Designing a minibinder against a Clostridium DUF2383 protein

How does a small protein grip a surface that is oily in some places and charged in others? The site on this target, a DUF2383 domain-containing protein from Clostridium, is mostly helical and mixes hydrocarbon side chains and glycines with lysine and arginine. A binder must shield the former from water while accommodating the charges.

The target sequence: MNKNKNKKKTAAIKNKTANNSTNSSKLNENLKNSSIKELNAILKGEYMAIDAYKKYINNISDKNAKTELQKIQDEHKNEVQILSKRIQQLGGTAKQSPGILGKVAETISSVKDLGNKKPSTFVKNALTGETRGVKLVSEMVKGDLDSQSMNLVNTMLNQDKAHINTLSGLATSLDNVEK

The starting binder, 64 residues long: MTLKEIIRKAIEKGAKEEGVTLSEKKIQFLTDALADGGAVKMDSSGRSSKLDYAEAWELELQID

Here is the predicted structure of the unmutated complex.
């Protein structure tokens, strides 16, 4: 009598433990799908930033400012690689372009007046873009991201805040010289 | 060509390049938002001007 009761209890415990492990893995599927969506939204913004920096770099006349913009653009390119890898780890498909409106911006943009702008104008445009980007991503991460994806996005936000500080100082320095 | 016609054609081209089919309602919404919101402007010669990339990103987030 006690032998059969102990065998049933042991089997029930074993099944419950295995089922709990399987359920825990599957309960994160909705979070994975949310993370893929949010990370791809951020990734589109990174592609847009890279395209914006390309225009600034190609048209800015100040060599030091150009070098600093190139460094920041390279950091955004690295962020694209990190986001793309994380999306793939989650089983998603990483976007490889700035999306529809990023391509609209490329199609519509005219370069005819870019060559006549002061270097500080390009730096201030970059500063505005980085500031708005940090605000948008900060609102997005209040949503549903898995913990590893949240950590990656927070690291990227800290890098983007550092870009804001660099661009602010550069814009002030250029304003003073351009007077 | 009007500003909205230029913007609409750019949206159609962008959607094609992305392999995305947009409903006519979504195309019209995006066209109106870009033109009426001032994100795309026309110079005096009738050529398109700048698009604010951060504003474009905000609108892109609303497509999904």
């Amino acid at each position: 009598m006690n032998k059969n009761k102990n065998k049933k209890k042991t089997a029930a415990i074993k099944n419950k433990t295995a089922n709990n492990s399987t359920n825990s893995s599957k309960l994160n599927e909705n979070l994975k799908n949310s993370s893929i969506k949010e990370l791809n939204a951020i990734l589109k913004g990174e592609y847009m930033a890279i395209d914006a920096y390309k225009k600034y770099i190609n048209n800015i006349s100040d060599k030091n400012a150009k070098t600093e913009l190139q460094k920041i653009q390279d950091e955004h390119k690295n962020e694209v690689q990190i986001l793309s890898k994380r999306i793939q780890q989650l089983g998603g498909t990483a976007k490889q372009s700035p999306g529809i409106l990023g391509k609209v911006a490329e199609t519509i943009s005219s370069v005819k007046d870019l060559g006549n702008k002061k270097p500080s104008t390009f730096v201030k445009n970059a500063l505005t873009g980085e500031t708005r980007g940090v605000k948008l991503v900060s609102e997005m991460v209040k949503g549903d991201l898995d913990s590893q994806s949240m950590n990656l996005v927070n690291t990227m936000l800290n890098q983007d805040k550092a870009h804001i500080n660099t661009l602010s100082g550069l814009a002030t320095s250029l304003d003073n010289v351009e007077k | 060509m009007t500003l909205k016609e230029i913007i609409r054609k750019a949206i159609e081209k962008g959607a094609k390049e992305e392999g995305v089919t947009l409903s006519e309602k979504k195309i019209q919404f995006l066209t109106d938002a870009l033109a009426d919101g001032g994100a795309v402007k026309m110079d005096s010669s009738g050529r398109s001007s700048k698009l604010d990339y951060a504003e474009a990103w905000e609108l892109e987030l609303q497509i999904d």

All structures here are computed, so every effect on binding is a prediction and none is a measurement. Each trial mutates the best binder so far, called the template, and is compared with it.

1. The binder's Ala10, in its first helix, rests against the target's Val104, Thr107 and Ile108, while Leu30, in its second, grazes the target's Leu101. How does tyrosine in place of Ala10, with tryptophan in place of Leu30, look for binding? Poor; predicted binding deteriorates. No reliable bound arrangement emerges. Either large ring could crowd the interface, but their effects cannot be separated.

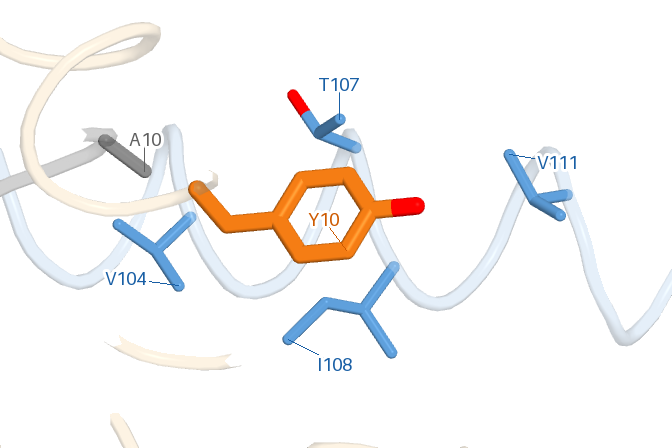
Tyrosine in place of Ala10 near the target's Val104, Thr107 and Ile108, with the old side chain gray, the new one orange and target residues blue. Each close-up shows one of several predicted models, with close polar atoms joined by dashes; the text counts only contacts that most of the models share.

2. Leu34, in the binder's second helix, lightly brushes the target's Leu101 and Val104. True or false: methionine in place of Leu34 would boost affinity. False; predicted affinity stays about level, and the template stands. Methionine lies more fully against both residues, but the binder's Leu51 loses touch with Val104, so gain and loss may cancel.

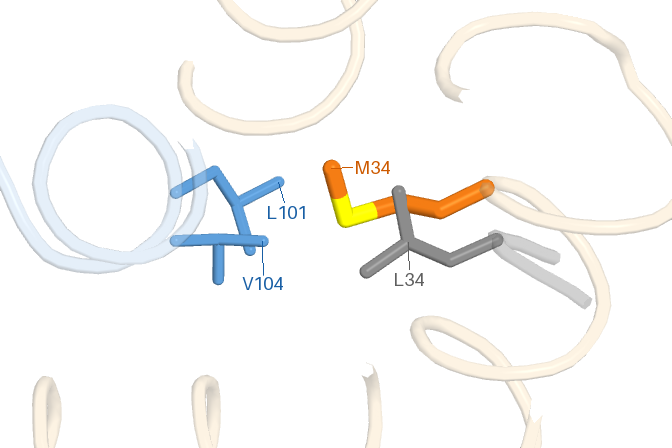
Methionine in place of Leu34, with the target's Leu101 and Val104.

3. Trp57, in the binder's third helix, hydrogen-bonds to the backbone of the target's Ala41 and lies against Ile42, Gly45, Met48, Gly133, Leu136 and Val137. Would a variant with arginine in place of Trp57, and again tryptophan in place of Leu30 at the edge of the target's Leu101, bind less well? Yes, it is predicted to, and its placement is uncertain. Putting a charge in this oily hollow is plausibly costly, though the mutation at 30, shared with trial 1, could be responsible.

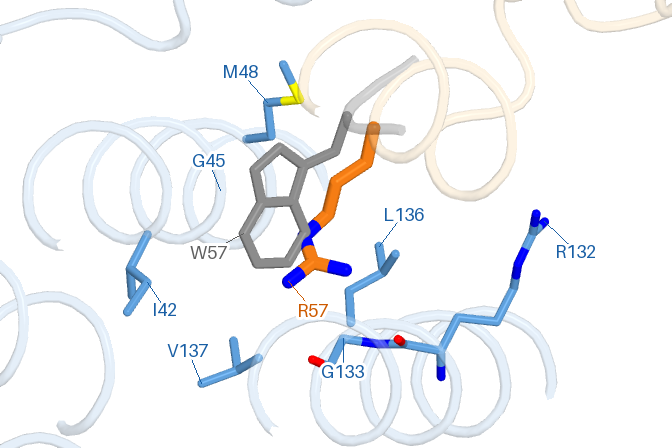
Arginine in place of Trp57, laid onto the template's pose, among the target's Gly45, Met48, Leu136 and Val137.

4. In the same binder helix, Glu55 just reaches the target's Arg132, and Glu58 leans on its Leu136. Does binding survive phenylalanine in place of Glu55 and glutamine in place of Glu58? Yes, about intact in the prediction, so the template stays. Glutamine keeps the Leu136 contact, while phenylalanine finds no lasting partner. The binder's Asp64 gains a salt bridge to the target's Lys44, perhaps offsetting small packing losses elsewhere.

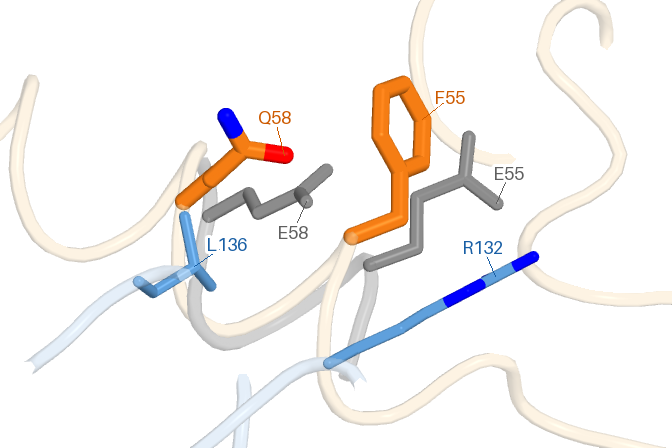
Phenylalanine in place of Glu55 and glutamine in place of Glu58, with the target's Arg132 and Leu136.

5. In a binder loop, Asp43 makes no lasting contact with the target, and Ser48 skims the target's Ser110. How do alanine in place of Asp43 and phenylalanine in place of Ser48 look? Poor; computed binding deteriorates. The complex has no dependable structure to examine. The ring may be too large, or the loop may need aspartate to hold its shape.

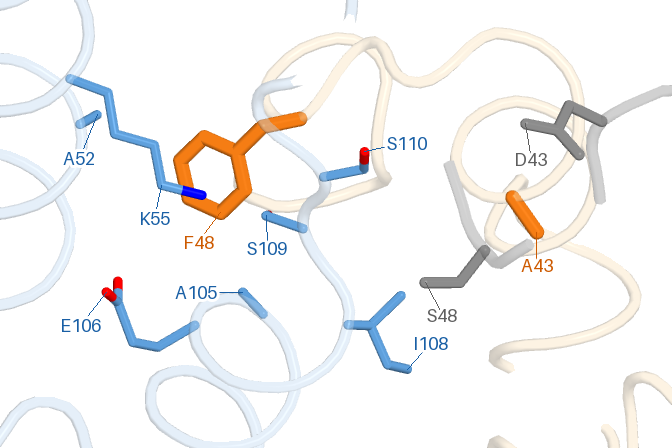
Phenylalanine in place of Ser48 and alanine in place of Asp43, laid onto the template's pose, with the target's Ile108, Ser109 and Ser110.

6. Lys13, in the binder's first helix, makes glancing contact with the target's Thr107. True or false: arginine in place of Lys13 would raise affinity. False; modeled affinity hardly moves, and lysine stays. Arginine touches Thr107 just as lightly, as might be expected when one long positive side chain replaces another at the rim.

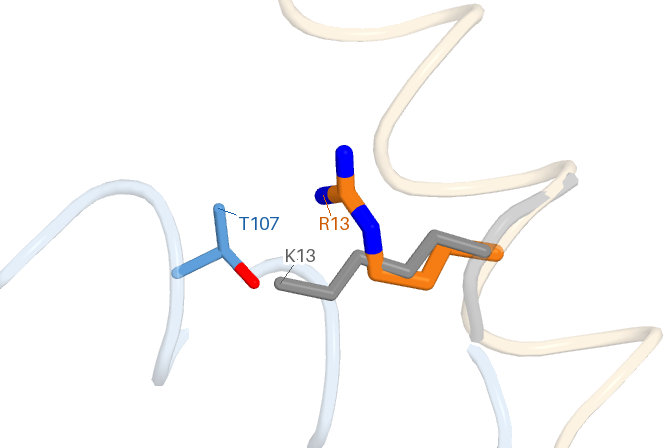
Arginine in place of Lys13, beside the target's Thr107.

7. The binder's Ser48 still skims the target's Ser110, and its Glu58 leans on Leu136. Would valine in place of Ser48, with lysine in place of Glu58, bind less well than the template? No, the variant is predicted to bind better, and it becomes the template. Valine settles against the target's Ile108, while lysine keeps the Leu136 contact. The added hydrophobic packing is a plausible cause, but neither mutation is tested alone.

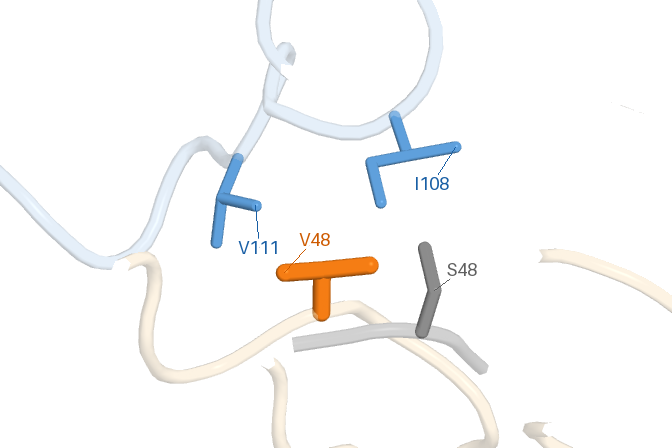
Valine in place of Ser48, with the target's Ile108 and Val111.

8. Ile6, early in the binder's first helix, only brushes the target's Ile108. Does binding survive leucine in place of Ile6? Yes, it is computed to be about the same, and the mutation is set aside. Leucine makes no lasting contact, but there was probably little to lose.

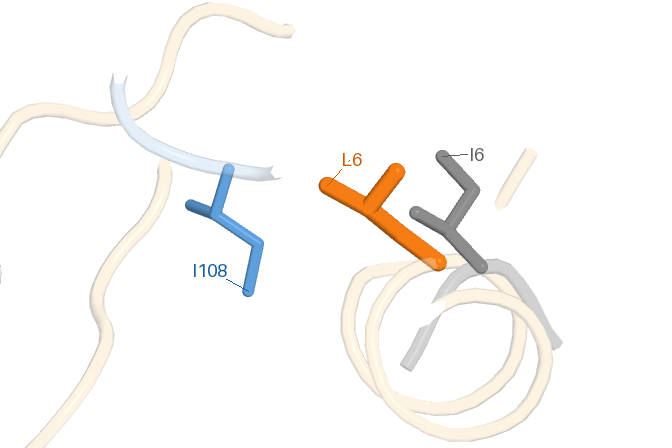
Leucine in place of Ile6, with the target's Ile108.

9. Leu51, on the binder's second strand, sits against the target's Ala105, and Ala54, in the third helix, against its Arg132. How does valine in place of both Leu51 and Ala54 look? Promising: predicted binding improves, and both mutations enter the template. Val51 keeps Ala105, and Val54 reaches the target's Gly129 as well as Arg132. Between them, the binder's Tyr53 gains a hydrogen bond to the target's Ser109. The pair may seat this stretch more snugly, enough to outweigh the binder's Lys58 now lying near the like charge of Arg132.

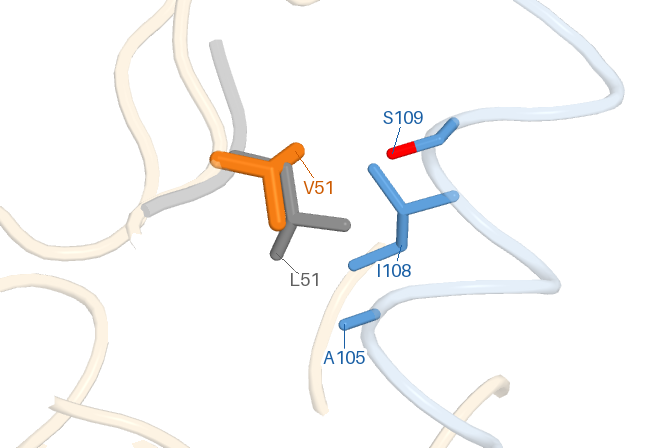
Valine in place of Leu51, with the target's Ala105, Ile108 and Ser109.

10. In this template, the binder's Glu55 forms a salt bridge with the target's Arg132. True or false: lysine in place of Glu55 would strengthen binding. False; predicted affinity goes down. Lysine finds no steady partner, and the binder's Asp52 and Val54 also lose hold of Arg132. Charge reversal probably repels the arginine, whereas trial 4 put in an uncharged residue when this bridge had not yet formed.

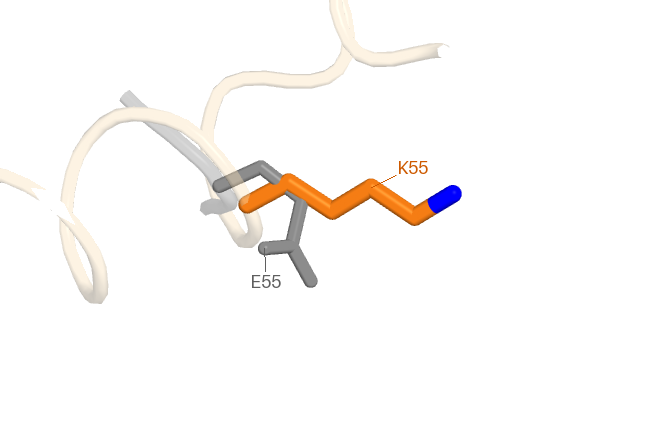
Lysine in place of Glu55, with the old binder laid onto the new pose and no target residue near enough to draw.

11. Leu59, in the binder's third helix, presses against the target's Leu101. Would tyrosine in place of Leu59 bind less well? No, about as well by prediction, which leaves the template unchanged. Tyrosine only grazes Leu101, suggesting that this particular contact is not decisive.

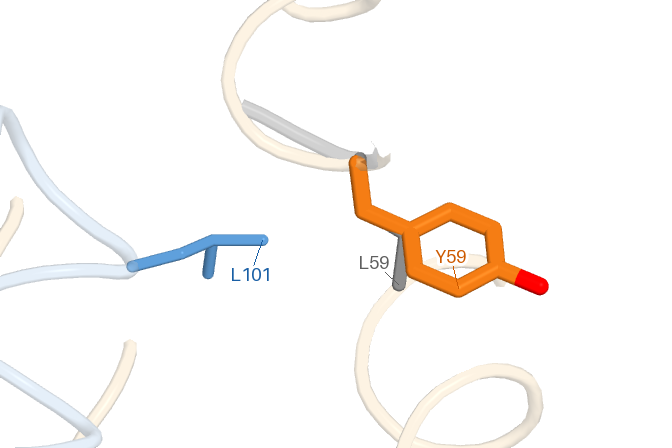
Tyrosine in place of Leu59, beside the target's Leu101.

12. Glu18, in the binder's first helix, hydrogen-bonds to the target's Ser97, lies along Gly99, Ile100 and Lys103, and forms a salt bridge with that lysine. Does binding survive aspartate in place of Glu18 intact? No, it is predicted to weaken. Aspartate keeps Ile100 and the salt bridge but loses Ser97 and Gly99. With the charge preserved, the likely problem is a side chain one carbon too short.

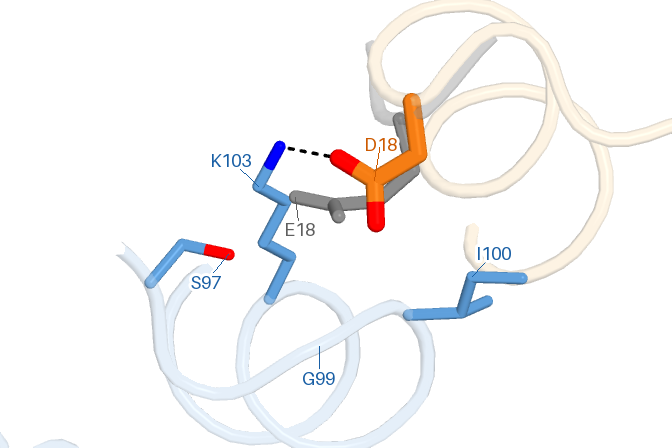
Aspartate in place of Glu18, with the target's Ser97, Gly99, Ile100 and Lys103.

13. Besides Glu18 and its links to the target's Ser97 and Lys103, consider the binder's Tyr53, which covers the target's Met48, Ala52 and Ala105 and hydrogen-bonds to Ser109. How do alanine in place of Glu18 and glutamine in place of Tyr53 look? Very poor; modeled binding deteriorates sharply. Alanine scarcely reaches Lys103, glutamine only skims the patch the ring covered, and the binder's Glu17 loses its own bridge to Lys103. Both mutations probably cost something, in unknown shares.

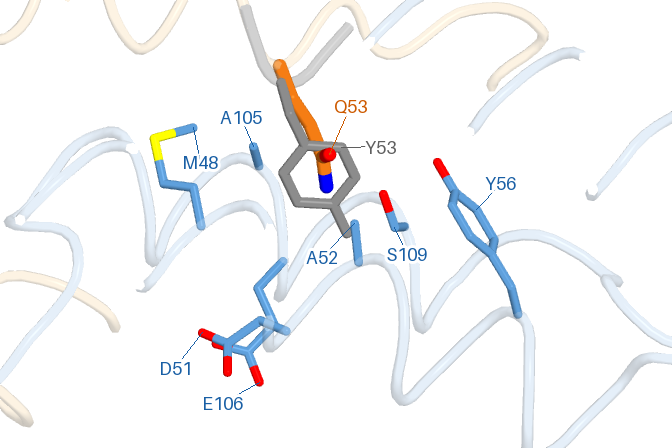
Glutamine in place of Tyr53, with the target's Met48, Ala52, Ala105 and Ser109.

14. The binder's Val51 rests on the target's Ala105, and its Val54 on Gly129 and Arg132. True or false: threonine in place of Val51, with proline in place of Val54, would boost affinity. False; predicted affinity falls steeply. Neither new residue holds a contact, and the binder shifts, losing the bridge between its Glu18 and the target's Lys103. Threonine adds polarity to a greasy contact and proline can distort a helix, so either might unseat it.

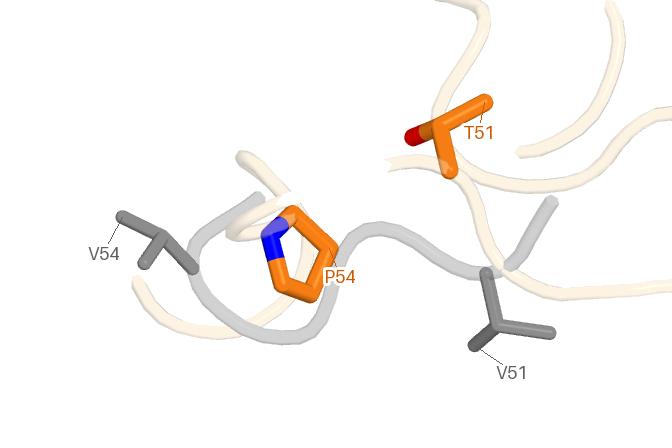
Threonine in place of Val51 and proline in place of Val54, with the old binder laid onto the new pose and no target residue near enough to draw.

15. Gly14, in the binder's first helix, lies at the edge of the target's Ile100 and Lys103. Would alanine in place of Gly14 bind less well? No, it is expected to bind better, and it is carried forward. Alanine makes firm contact with both residues. Its methyl group probably fills a small gap, and alanine also favors a helix more than glycine does.

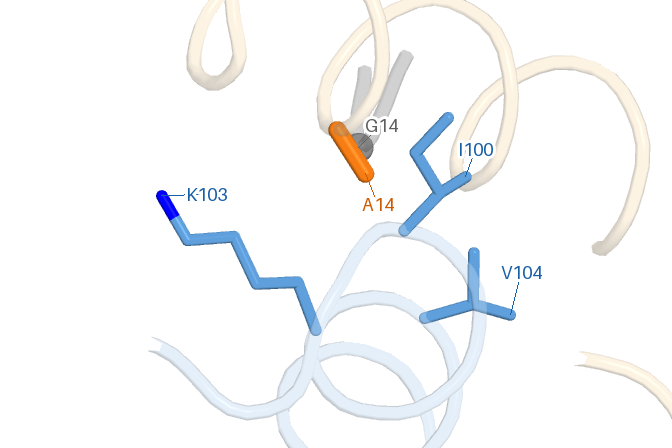
Alanine in place of Gly14, with the target's Ile100, Lys103 and Val104.

16. The binder's Ile6 now sits firmly against the target's Ile108. Does binding survive leucine in place of Ile6 in this template? Yes, and the prediction improves, so leucine is kept. It holds Ile108, while the binder's Leu34 gains contact with the target's Leu101, and its Val48 with Lys112. This mutation made little difference in trial 8, so its value seems to depend on the changes adopted since.

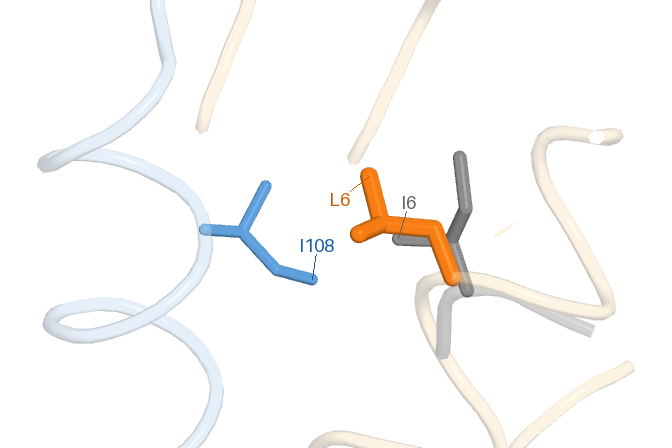
Leucine in place of Ile6, beside the target's Ile108.

17. Lys26, in the binder's second helix, has no steady partner on the target. How does methionine in place of Lys26 look? Promising: computed binding improves, and methionine joins the template. It has no steady partner either, so the contacts do not explain the gain.

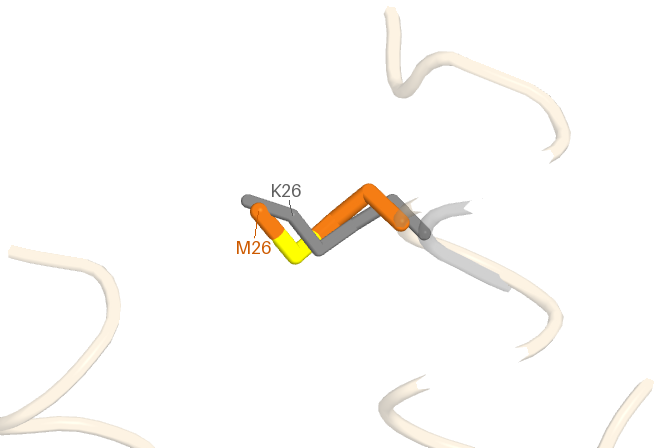
Methionine in place of Lys26, with no target residue near enough to draw.

18. The binder's Ala14 nestles against the target's Ile100, and Val40, on its first strand, against Ile108. True or false: tyrosine in place of both Ala14 and Val40 would raise affinity. False; predicted affinity drops greatly, and no trustworthy arrangement is found. Position 14 may have room for a methyl group but not a ring, although crowding at 40 could equally be the cause.

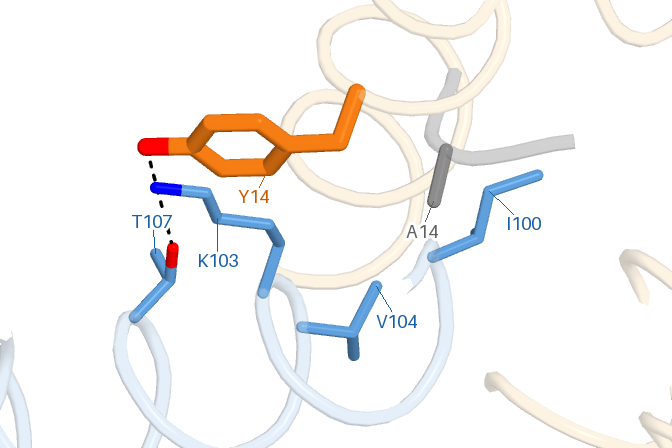
Tyrosine in place of Ala14, with the target's Ile100, Lys103, Val104 and Thr107.

The best design is the template from trial 17: MTLKELIRKAIEKAAKEEGVTLSEKMIQFLTDALADGGAVKMDSSGRVSKVDYVEAWKLELQID

It differs from the start by Leu6, Ala14, Met26, Val48, Val51, Val54 and Lys58. It is predicted to bind far better, and its modeled interface is well defined.

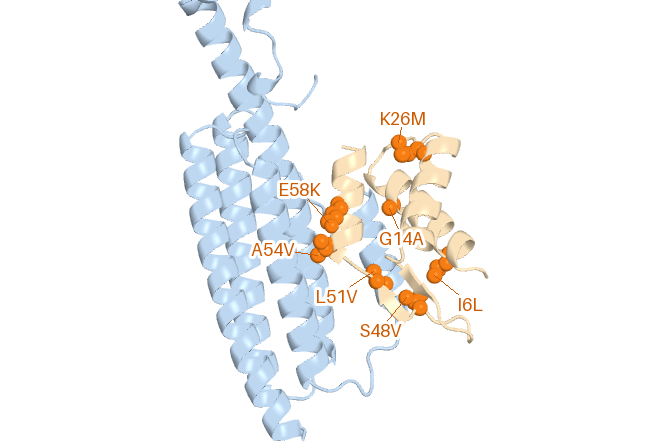
The final complex, with the target pale blue, the binder pale orange and side chains that differ from the start as orange spheres.

What does this target want? Along its Ile100, Leu101, Val104, Ala105 and Ile108, the predictions favor small or medium hydrophobic side chains, such as the binder's Leu6, Ala10, Ala14, Val40, Val48 and Val51. They favor keeping aromatic rings at two binder positions: Trp57, in the hollow by the target's Gly45, Met48 and Val137, and Tyr53, which combines packing with a hydrogen bond to the target's Ser109.

The target's positive charges call for acidic partners. The binder's Glu18 meets Lys103 and is long enough to reach Ser97, its Asp52 and Glu55 meet Arg132, and its Glu60 and Asp64 meet Lys44.

The predictions argue against shortening the binder's Glu18 or making position 55 positive. With less certainty, since these mutations came in pairs, they discourage large rings at binder positions 10, 14, 30, 40 and 48, polar replacements at 51, 53 and 57, and proline at 54.